# Designing an antibody Fv against a TRAM domain-containing protein

The target is a TRAM domain-containing protein from Candidatus Minimicrobia vallesae.

Target sequence (its residues carry no prefix): MNKVAQVDGVKVLNINELAKSLRMSYLPGDELDLELSQKGQDSHQAVGYLKDGTMVVVENAKRYIGQTKKIEIIRSLQTDAGKMMFAKLVG

Starting Fv (heavy chain H: and light chain L:, each numbered sequentially): VH: EVQLQQSGTVLARPGASVKMSCEASGYIYSIVIWHWVKQRPGQGLEWIGAIFPPLGSISYIQKFKGKAKLTAVTSTTSVYMELSSLTNEDSAVYYCTLIDLSLPDLYWGQGTLVTVSA VL: EIVLTQSPVTLSVTPGDSVSLSCRASRDIGTYLHWFQQTSHESPRLLIKYASTLESGIPSRFSGSGSGTDFTLSINSVETEDFGMYFCQQDLTIQLTFGGGTKLEIK

A model of the two together, with the target as the first chain:
């Protein structure tokens, strides 16, 4: 989701900085809070979704399904359906 | 430390089907992707498709859609590939590979030789 | 699809020579590039993972370098057991792609 500051009566934001902050572009080591759910038959992992729909697979997080947990990004992977991310719990 | 064991050599007639297996040593706790790869004699390596257990999803390269069918056991320790409507072009060694995204690491099976002859 | 182009196609050397093999990716793949050796009648043997990490049990005469689009496998002082095929593989994408290979042969 993109948010653009209105110019009417407010200070104009740097459009490149705003666009960067609105993209779901995470790098290895980045941390965020993520609501965890289950997908598929994997008995150990959990998944969550960024606001743009990007899937994040969280290592060894099945026991926290239904909760929001802080996670750290490990890497991304490109698929036919788009990018997905891999993460671990911040312990 | 993970070892992949593939099923044995297959001799088949044109038009038949073959199902081969790949089993990992021990239980897998990591985020993994299972892949299948084809190699004809004296030729390079060709990707067939993958199983990604966290999504419960299967991907194929277009050439192998309808030719190959990948399946997995729910425990994620074994995967299978079935090849249908065999022709001489299917004579090859088929490798399963496992990419562990957590460690990270890569593992290859010993290969399954398929020979299709009349 | 990410295309991996290996060069040279064939490299003829004498044992004791040091060599470098090239793998070039059609787009930036970071360090998601692996090197394999394949001798006749055997499965591929992993040598280098993630561009530069030497696989356990592989002799230290093998090394890898590079990132992005240009990658190199180096063999310092080739031994007779090193002759065979070498190929690169990427896993940035779920579809794996492989280089066409470099044949290292005795001169």
């Amino acid at each position: 989701m993109n948010k653009v500051a209105q110019v009417d009566g407010v200070k104009v934001l740097n459009i490149n900085e705003l666009a960067k902050s609105l993209r779901m572009s995470y790098l290895p080591g980045d941390e965020l809070d993520l609501e965890l759910s289950q997908k598929g038959q994997d008995s150990h992992q959990a998944v969550g979704y960024l606001k743009d729909g990007t899937m994040v697979v969280v290592e060894n997080a099945k026991r926290y399904i239904g909760q929001t947990k802080k996670i750290e990004i490990i890497r991304s992977l490109q698929t036919d359906a788009g990018k997905m991310m891999f993460a671990k719990l911040v312990g | 430390e993970v070892q992949l064991q593939q099923s044995g050599t297959v001799l088949a007639r044109p038009g038949a089907s073959v199902k081969m297996s790949c089993e990992a040593s021990g239980y897998i706790y990591s985020i993994v992707i299972w892949h299948w790869v084809k190699q004809r004699p004296g030729q390079g390596l060709e990707w067939i498709g993958a199983i990604f257990p966290p999504l419960g999803s299967i991907s194929y390269i277009q050439k192998f859609k309808g030719k190959a069918k990948l399946t997995a056991v729910t425990s994620t320790t074994s995967v299978y590939m079935e090849l249908s409507s065999l022709t001489n072009e299917d004579s090859a060694v088929y490798y399963c590979t496992l990419i562990d995204l957590s460690l990270p690491d890569l593992y290859w099976g010993q290969g399954t030789l398929v020979t299709v002859s009349a | 699809e990410i295309v991996l182009t290996q060069s040279p196609v064939t490299l003829s050397v004498t044992p004791g020579d040091s060599v470098s093999l090239s793998c070039r990716a059609s787009r930036d793949i970071g360090t998601y590039l692996h090197w394999f050796q394949q001798t006749s009648h055997e499965s591929p043997r992993l040598l280098i993972k993630y561009a530069s990490t030497l696989e356990s049990g592989i002799p230290s005469r093998f090394s890898g370098s590079g990132s992005g689009t240009d990658f190199t496998l180096s063999i310092n002082s080739v031994e007779t057991e090193d002759f065979g095929m070498y190929f690169c593989q990427q896993d940035l994408t779920i579809q794996l792609t492989f280089g066409g290979g470099t044949k290292l042969e005795i001169k």

All structures and binding outcomes here are computed predictions, and none has been measured.

Candidate 1. Problem: Is H:p.Leu101Pro predicted to make the binder engage the target more strongly? Solution: No, less strongly. Like leucine, proline at this CDR-H3 position rests against Arg75 and Phe86, but the pose shifts and H:Ile31 loses Phe86. Proline's restricted backbone may suit the loop poorly. The starting Fv remains the working design.

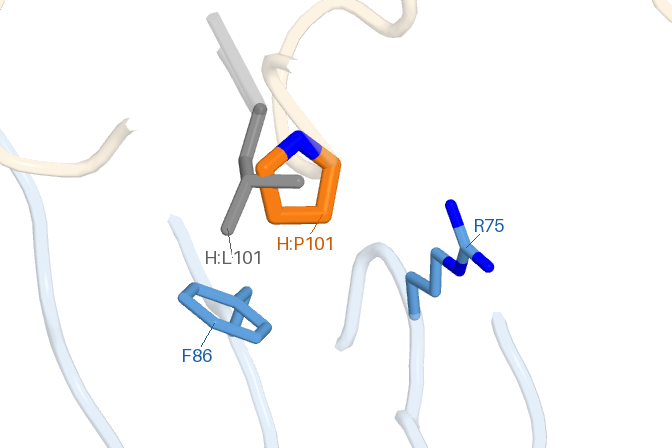
H:p.Leu101Pro beside Arg75 and Phe86, with the old side chain gray, the new one orange and target residues blue. These views use one predicted model apiece and draw its polar contacts as dashes; the discussion ignores those that don't recur across predictions.

Candidate 2. Problem: Is the L:p.Tyr32Phe variant expected to bind better or worse than the working design? Solution: Worse, so it is dropped. The CDR-L1 ring still lies against Arg75, but the salt bridge from L:Asp91 to that arginine disappears. The tyrosine hydroxyl may help organize this polar cluster.

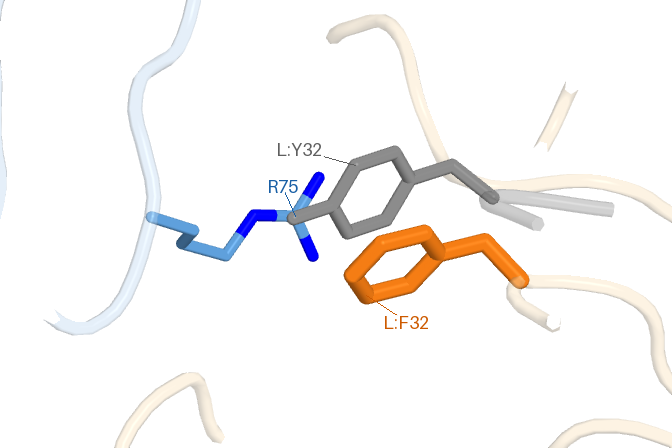
L:p.Tyr32Phe with target Arg75.

Candidate 3. Problem: Where does L:p.Leu92Phe land in the predictions relative to the working design? Solution: On par. Both residues at this CDR-L3 position lean on Gln78 and form a backbone-to-backbone hydrogen bond with it. The larger ring adds no evident benefit, and leucine stays.

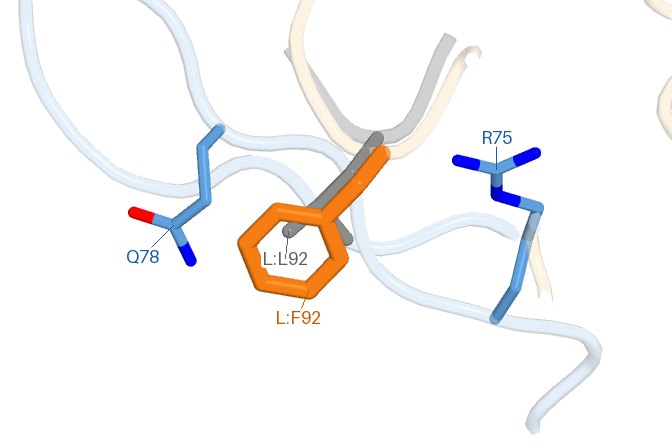
L:p.Leu92Phe with target Arg75 and Gln78.

Candidate 4. Problem: Does H:p.Ile31Val strengthen predicted binding? Solution: Yes, and it joins the working design. In CDR-H1, isoleucine presses against Gln45, Val57, Glu59 and Phe86. Valine keeps Phe86 and makes a backbone hydrogen bond to Glu59. The pose shifts: H:Ile33 and H:Phe52 reach Leu77, while H:Leu55 trades Met55 for Thr79. The smaller side chain probably lets the heavy chain settle against hydrophobic Leu77.

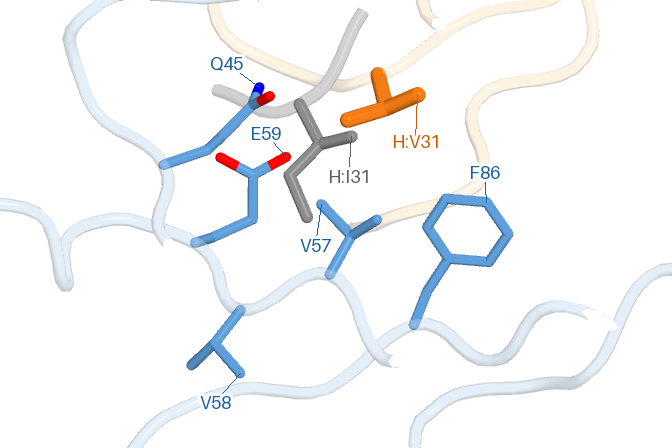
H:p.Ile31Val with target Gln45, Val57, Val58, Glu59 and Phe86.

Candidate 5. Problem: Should we expect better or worse binding from L:p.Leu92Gln? Solution: Worse, and leucine is retained. Glutamine preserves the backbone bond to Gln78 but no longer nestles against it. The heavy chain's new contacts with Leu77 and Thr79 also vanish, while H:Val31 meets Val57 and Glu59 and H:Leu55 returns to Met55. A nonpolar side chain here may help steady the whole interface.

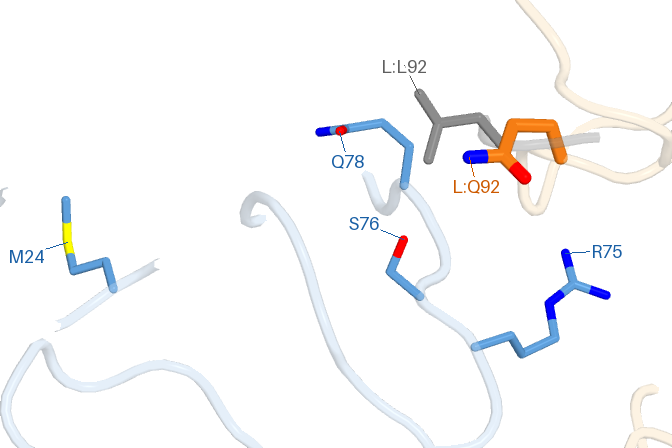
L:p.Leu92Gln with target Met24, Arg75, Ser76 and Gln78.

Candidate 6. Problem: How does H:p.Ser102Asn compare with the working design in the predictions? Solution: It is level. This CDR-H3 serine both touches Glu59 and hydrogen-bonds to it, whereas asparagine only touches it. The bond therefore seems dispensable, though serine stays.

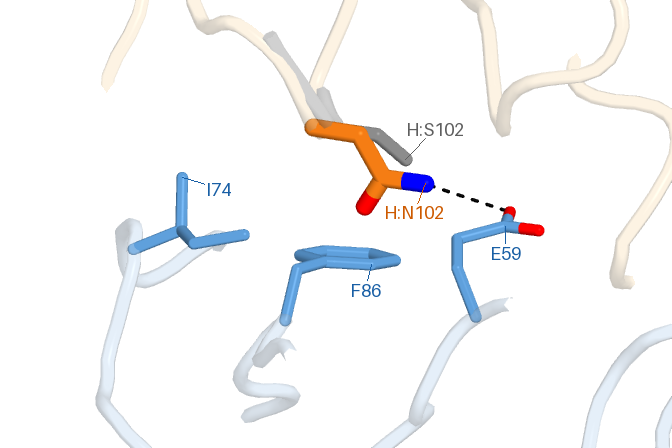
H:p.Ser102Asn with target Glu59, Ile74 and Phe86.

Candidate 7. Problem: Is the binder predicted to hold the target more strongly with H:p.Pro53Asn? Solution: No, about as strongly, and proline stays. In CDR-H2, proline only grazes Gln41, and asparagine has no lasting contact. H:Leu55 loses Thr79 and Met84, and L:Ile94 loses its backbone bond to Gln78. The contacts do not explain why these losses cost so little.

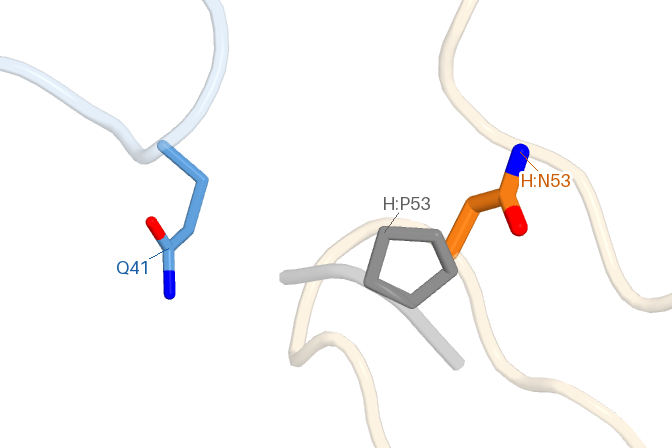
H:p.Pro53Asn with target Gln41.

Candidate 8. Problem: Does the H:p.Leu55Met variant bind better or worse in the model? Solution: Far worse, and it is discarded. Leucine in CDR-H2 sits against Thr79 and Met84, while methionine leaves both for the target's Met55. Both side chains are hydrophobic, so leucine's compact, branched shape may be what matters.

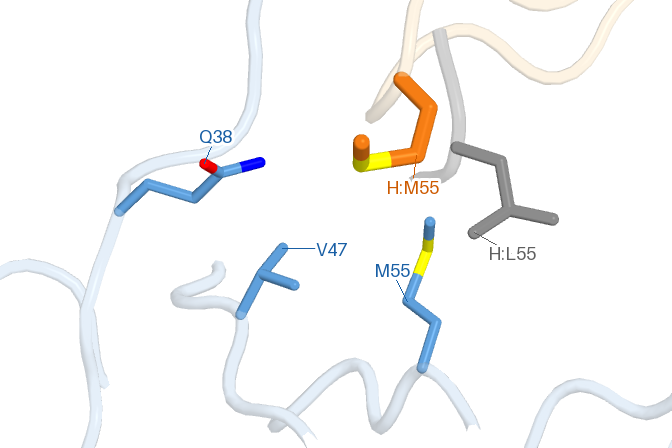
H:p.Leu55Met with target Gln38, Val47 and Met55, the old binder superimposed on the new pose.

Candidate 9. Problem: Where do the predictions place H:p.Ile99Lys relative to the working design? Solution: Far below it, so isoleucine stays. This CDR-H3 residue only brushes Arg75, and with lysine the complex cannot be placed reliably. A positive charge near the arginine could be repulsive, or the loop may need isoleucine for its shape, but neither explanation can be confirmed.

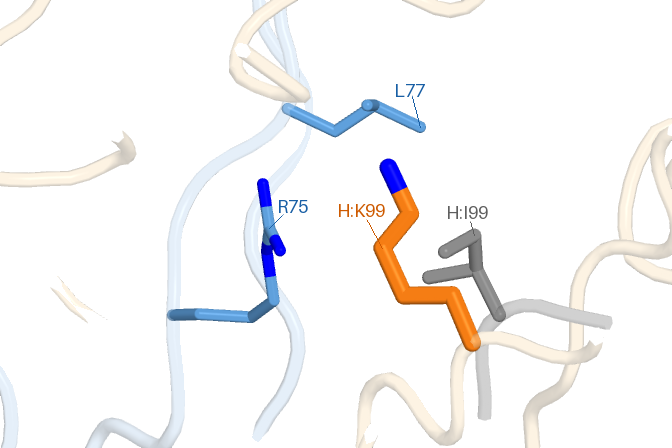
H:p.Ile99Lys with target Arg75 and Leu77.

Candidate 10. Problem: Does L:p.Ile94Arg give a stronger modelled interaction? Solution: No, a weaker one, and it is set aside. Isoleucine in CDR-L3 covers Leu77 and Thr79 and bonds backbone to backbone with Gln78. Arginine keeps that bond and Thr79 but loses Leu77. A long, charged side chain is probably a poor partner for that leucine.

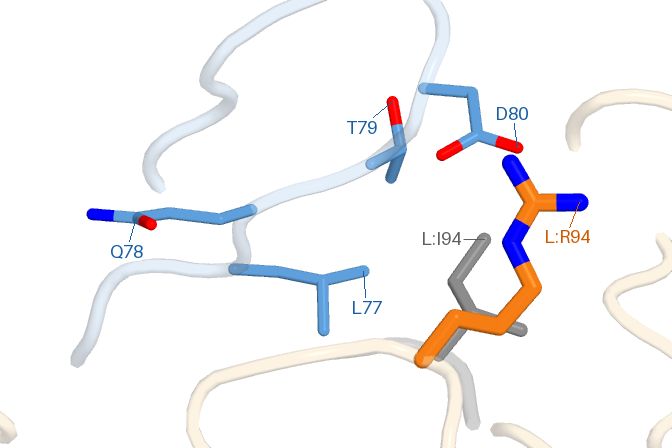
L:p.Ile94Arg with target Leu77, Gln78, Thr79 and Asp80.

Candidate 11. Problem: With H:Val31 now present, is H:p.Leu101Pro expected to bind better or worse than the working design? Solution: Far worse, and leucine stays. Proline again keeps Arg75 and Phe86. However, H:Ile33 and H:Phe52 lose Leu77, H:Leu55 swaps Thr79 for Met55, and H:Val31 meets Val57. Proline seems to undo the fit that valine brought.

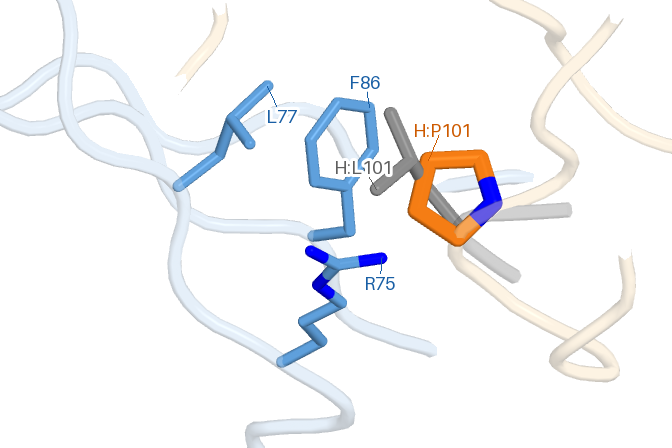
H:p.Leu101Pro with target Arg75, Leu77 and Phe86.

Candidate 12. Problem: Where does L:p.Leu92Asn fall against the working design in the predictions? Solution: Below it, so it is not kept. Asparagine loses both of leucine's interactions with Gln78 and merely skims the stretch from Arg75 to Gln78. The pose shifts toward CDR-H1 contacts with His44, Gln45 and Val57, and the heavy chain releases Leu77 and Thr79. Alongside the phenylalanine and glutamine results, this suggests a preference for nonpolar bulk.

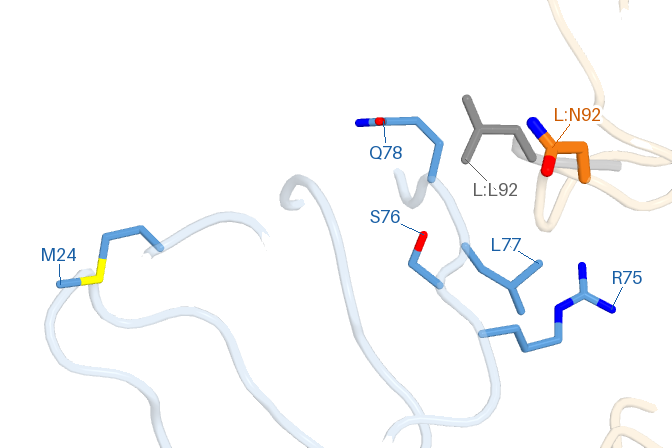
L:p.Leu92Asn with target Met24, Arg75, Ser76, Leu77 and Gln78.

Candidate 13. Problem: Is L:p.Asp28Asn predicted to tighten binding? Solution: No, it stays about the same, and aspartate remains. This CDR-L1 residue hardly reaches Met24, and asparagine finds no consistent partner. Its charge appears unimportant at the edge of the interface.

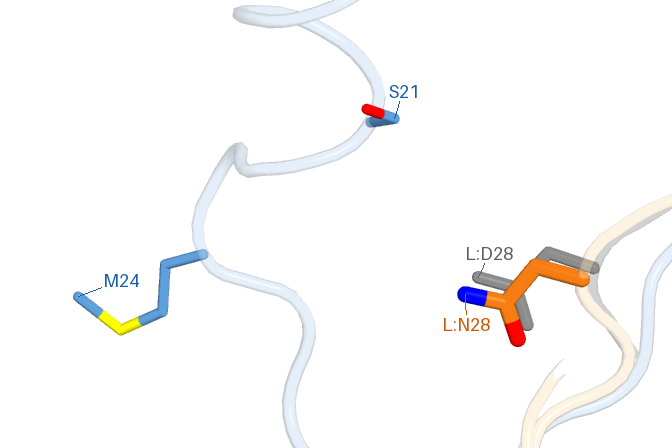
L:p.Asp28Asn with target Ser21 and Met24.

Candidate 14. Problem: Is predicted binding better or worse with H:p.Pro104Leu? Solution: Better, and the change is carried forward. Proline in CDR-H3 contacts Ile74, while leucine spans both Ile74 and Arg75. L:Tyr50 gains a hydrogen bond to Arg75 and H:Tyr29 meets His44, although L:Arg27 loses a hydrogen bond to Gln78. Leucine's longer reach probably helps enclose the arginine along this target strand.

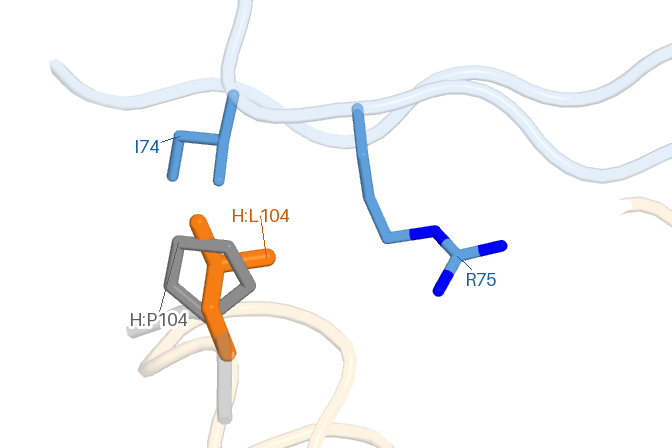
H:p.Pro104Leu with target Ile74 and Arg75.

Candidate 15. Problem: Where does H:p.Pro53Asp land in the predictions relative to the updated working design? Solution: On par, and proline stays. H:Pro53 now hydrogen-bonds to Gln41 through its backbone, and aspartate does the same. A bond made by the backbone can survive a very different side chain.

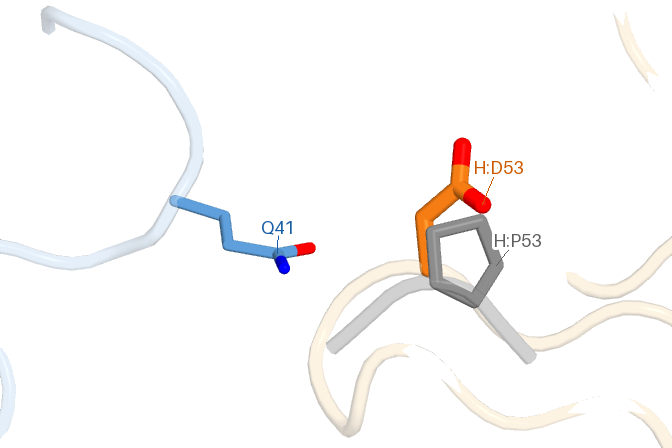
H:p.Pro53Asp with target Gln41.

Candidate 16. Problem: Is H:p.Pro53Glu expected to engage the target more strongly? Solution: No, about as strongly, so it is not adopted. Glutamate gives up the backbone bond and only skims Gln41. H:Phe52 gains Thr79 and Phe86, while H:Tyr29 loses His44 and H:Leu55 loses Thr79. These exchanges may cancel out, and none of the three replacements here makes an appreciable difference.

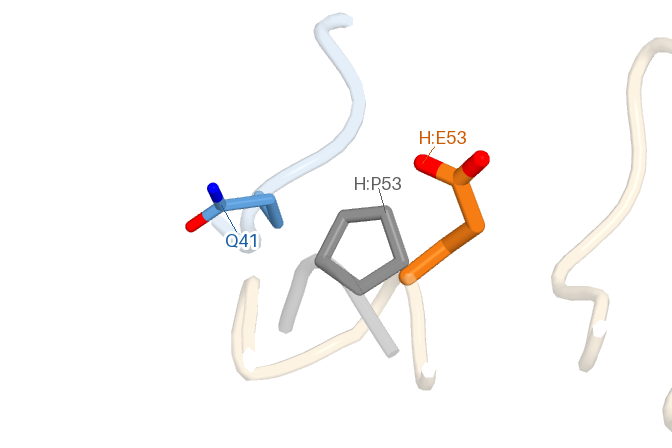
H:p.Pro53Glu with target Gln41.

Candidate 17. Problem: Does the model have H:p.Pro54Phe binding better or worse than the working design? Solution: Better, and it is kept. Proline at this CDR-H2 position now makes only glancing contact with Gln41 and Met84. Phenylalanine settles against Lys39, Val57 and Met84, and H:Val31 gains Gln45. The large ring probably covers enough nonpolar surface to outweigh the loss of H:Pro53's bond to Gln41 and H:Leu55's contact with Thr79.

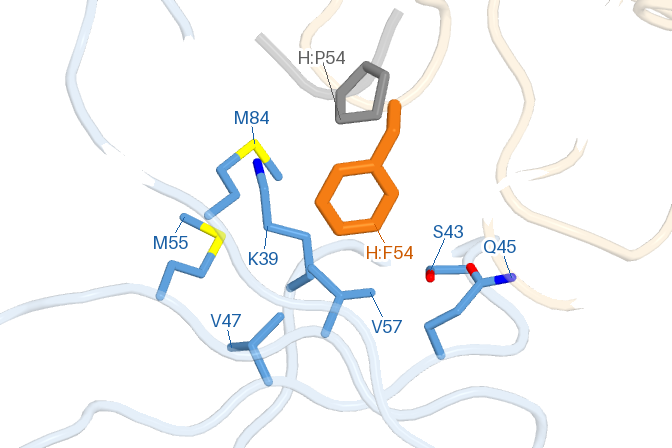
H:p.Pro54Phe with target Lys39, Ser43, Gln45, Val47, Met55, Val57 and Met84.

The best design overall combines H:p.Ile31Val, H:p.Pro104Leu and H:p.Pro54Phe. It is predicted to bind far better than the starting Fv, and its interface is modelled with confidence.

Final sequence: VH: EVQLQQSGTVLARPGASVKMSCEASGYIYSVVIWHWVKQRPGQGLEWIGAIFPFLGSISYIQKFKGKAKLTAVTSTTSVYMELSSLTNEDSAVYYCTLIDLSLLDLYWGQGTLVTVSA VL: EIVLTQSPVTLSVTPGDSVSLSCRASRDIGTYLHWFQQTSHESPRLLIKYASTLESGIPSRFSGSGSGTDFTLSINSVETEDFGMYFCQQDLTIQLTFGGGTKLEIK

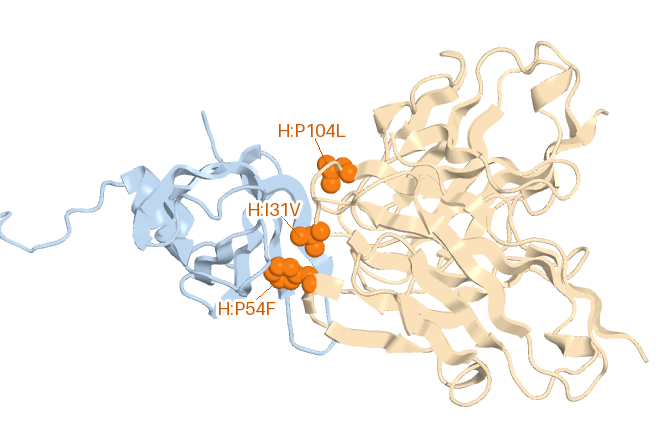
The whole final complex, with the target pale blue, the binder pale orange and side chains that differ from the start as orange spheres.

For this target, the predictions favor well-fitted hydrophobic side chains over the strand residues Val57, Ile74, Leu77, Met84 and Phe86. That means a small valine at H:31, a large aromatic ring at H:54 and leucines at H:55, H:101 and H:104, with H:Ile33, H:Phe52 and L:Ile94 covering Leu77.

They also favor surrounding Arg75 with the acidic L:Asp91 and the tyrosines L:Tyr32 and L:Tyr50, the first of which also hydrogen-bonds to Ser76. Gln78 is best met by a backbone hydrogen bond and a nonpolar side chain at L:92, either leucine or phenylalanine. H:Tyr29 adds contacts with the loop residues His44 and Gln45, while H:53, H:102 and L:28 tolerate the replacements tried.

The predictions argue against proline at H:101, methionine at H:55, lysine at H:99, arginine at L:94, amide side chains at L:92 and removing the hydroxyl of L:Tyr32.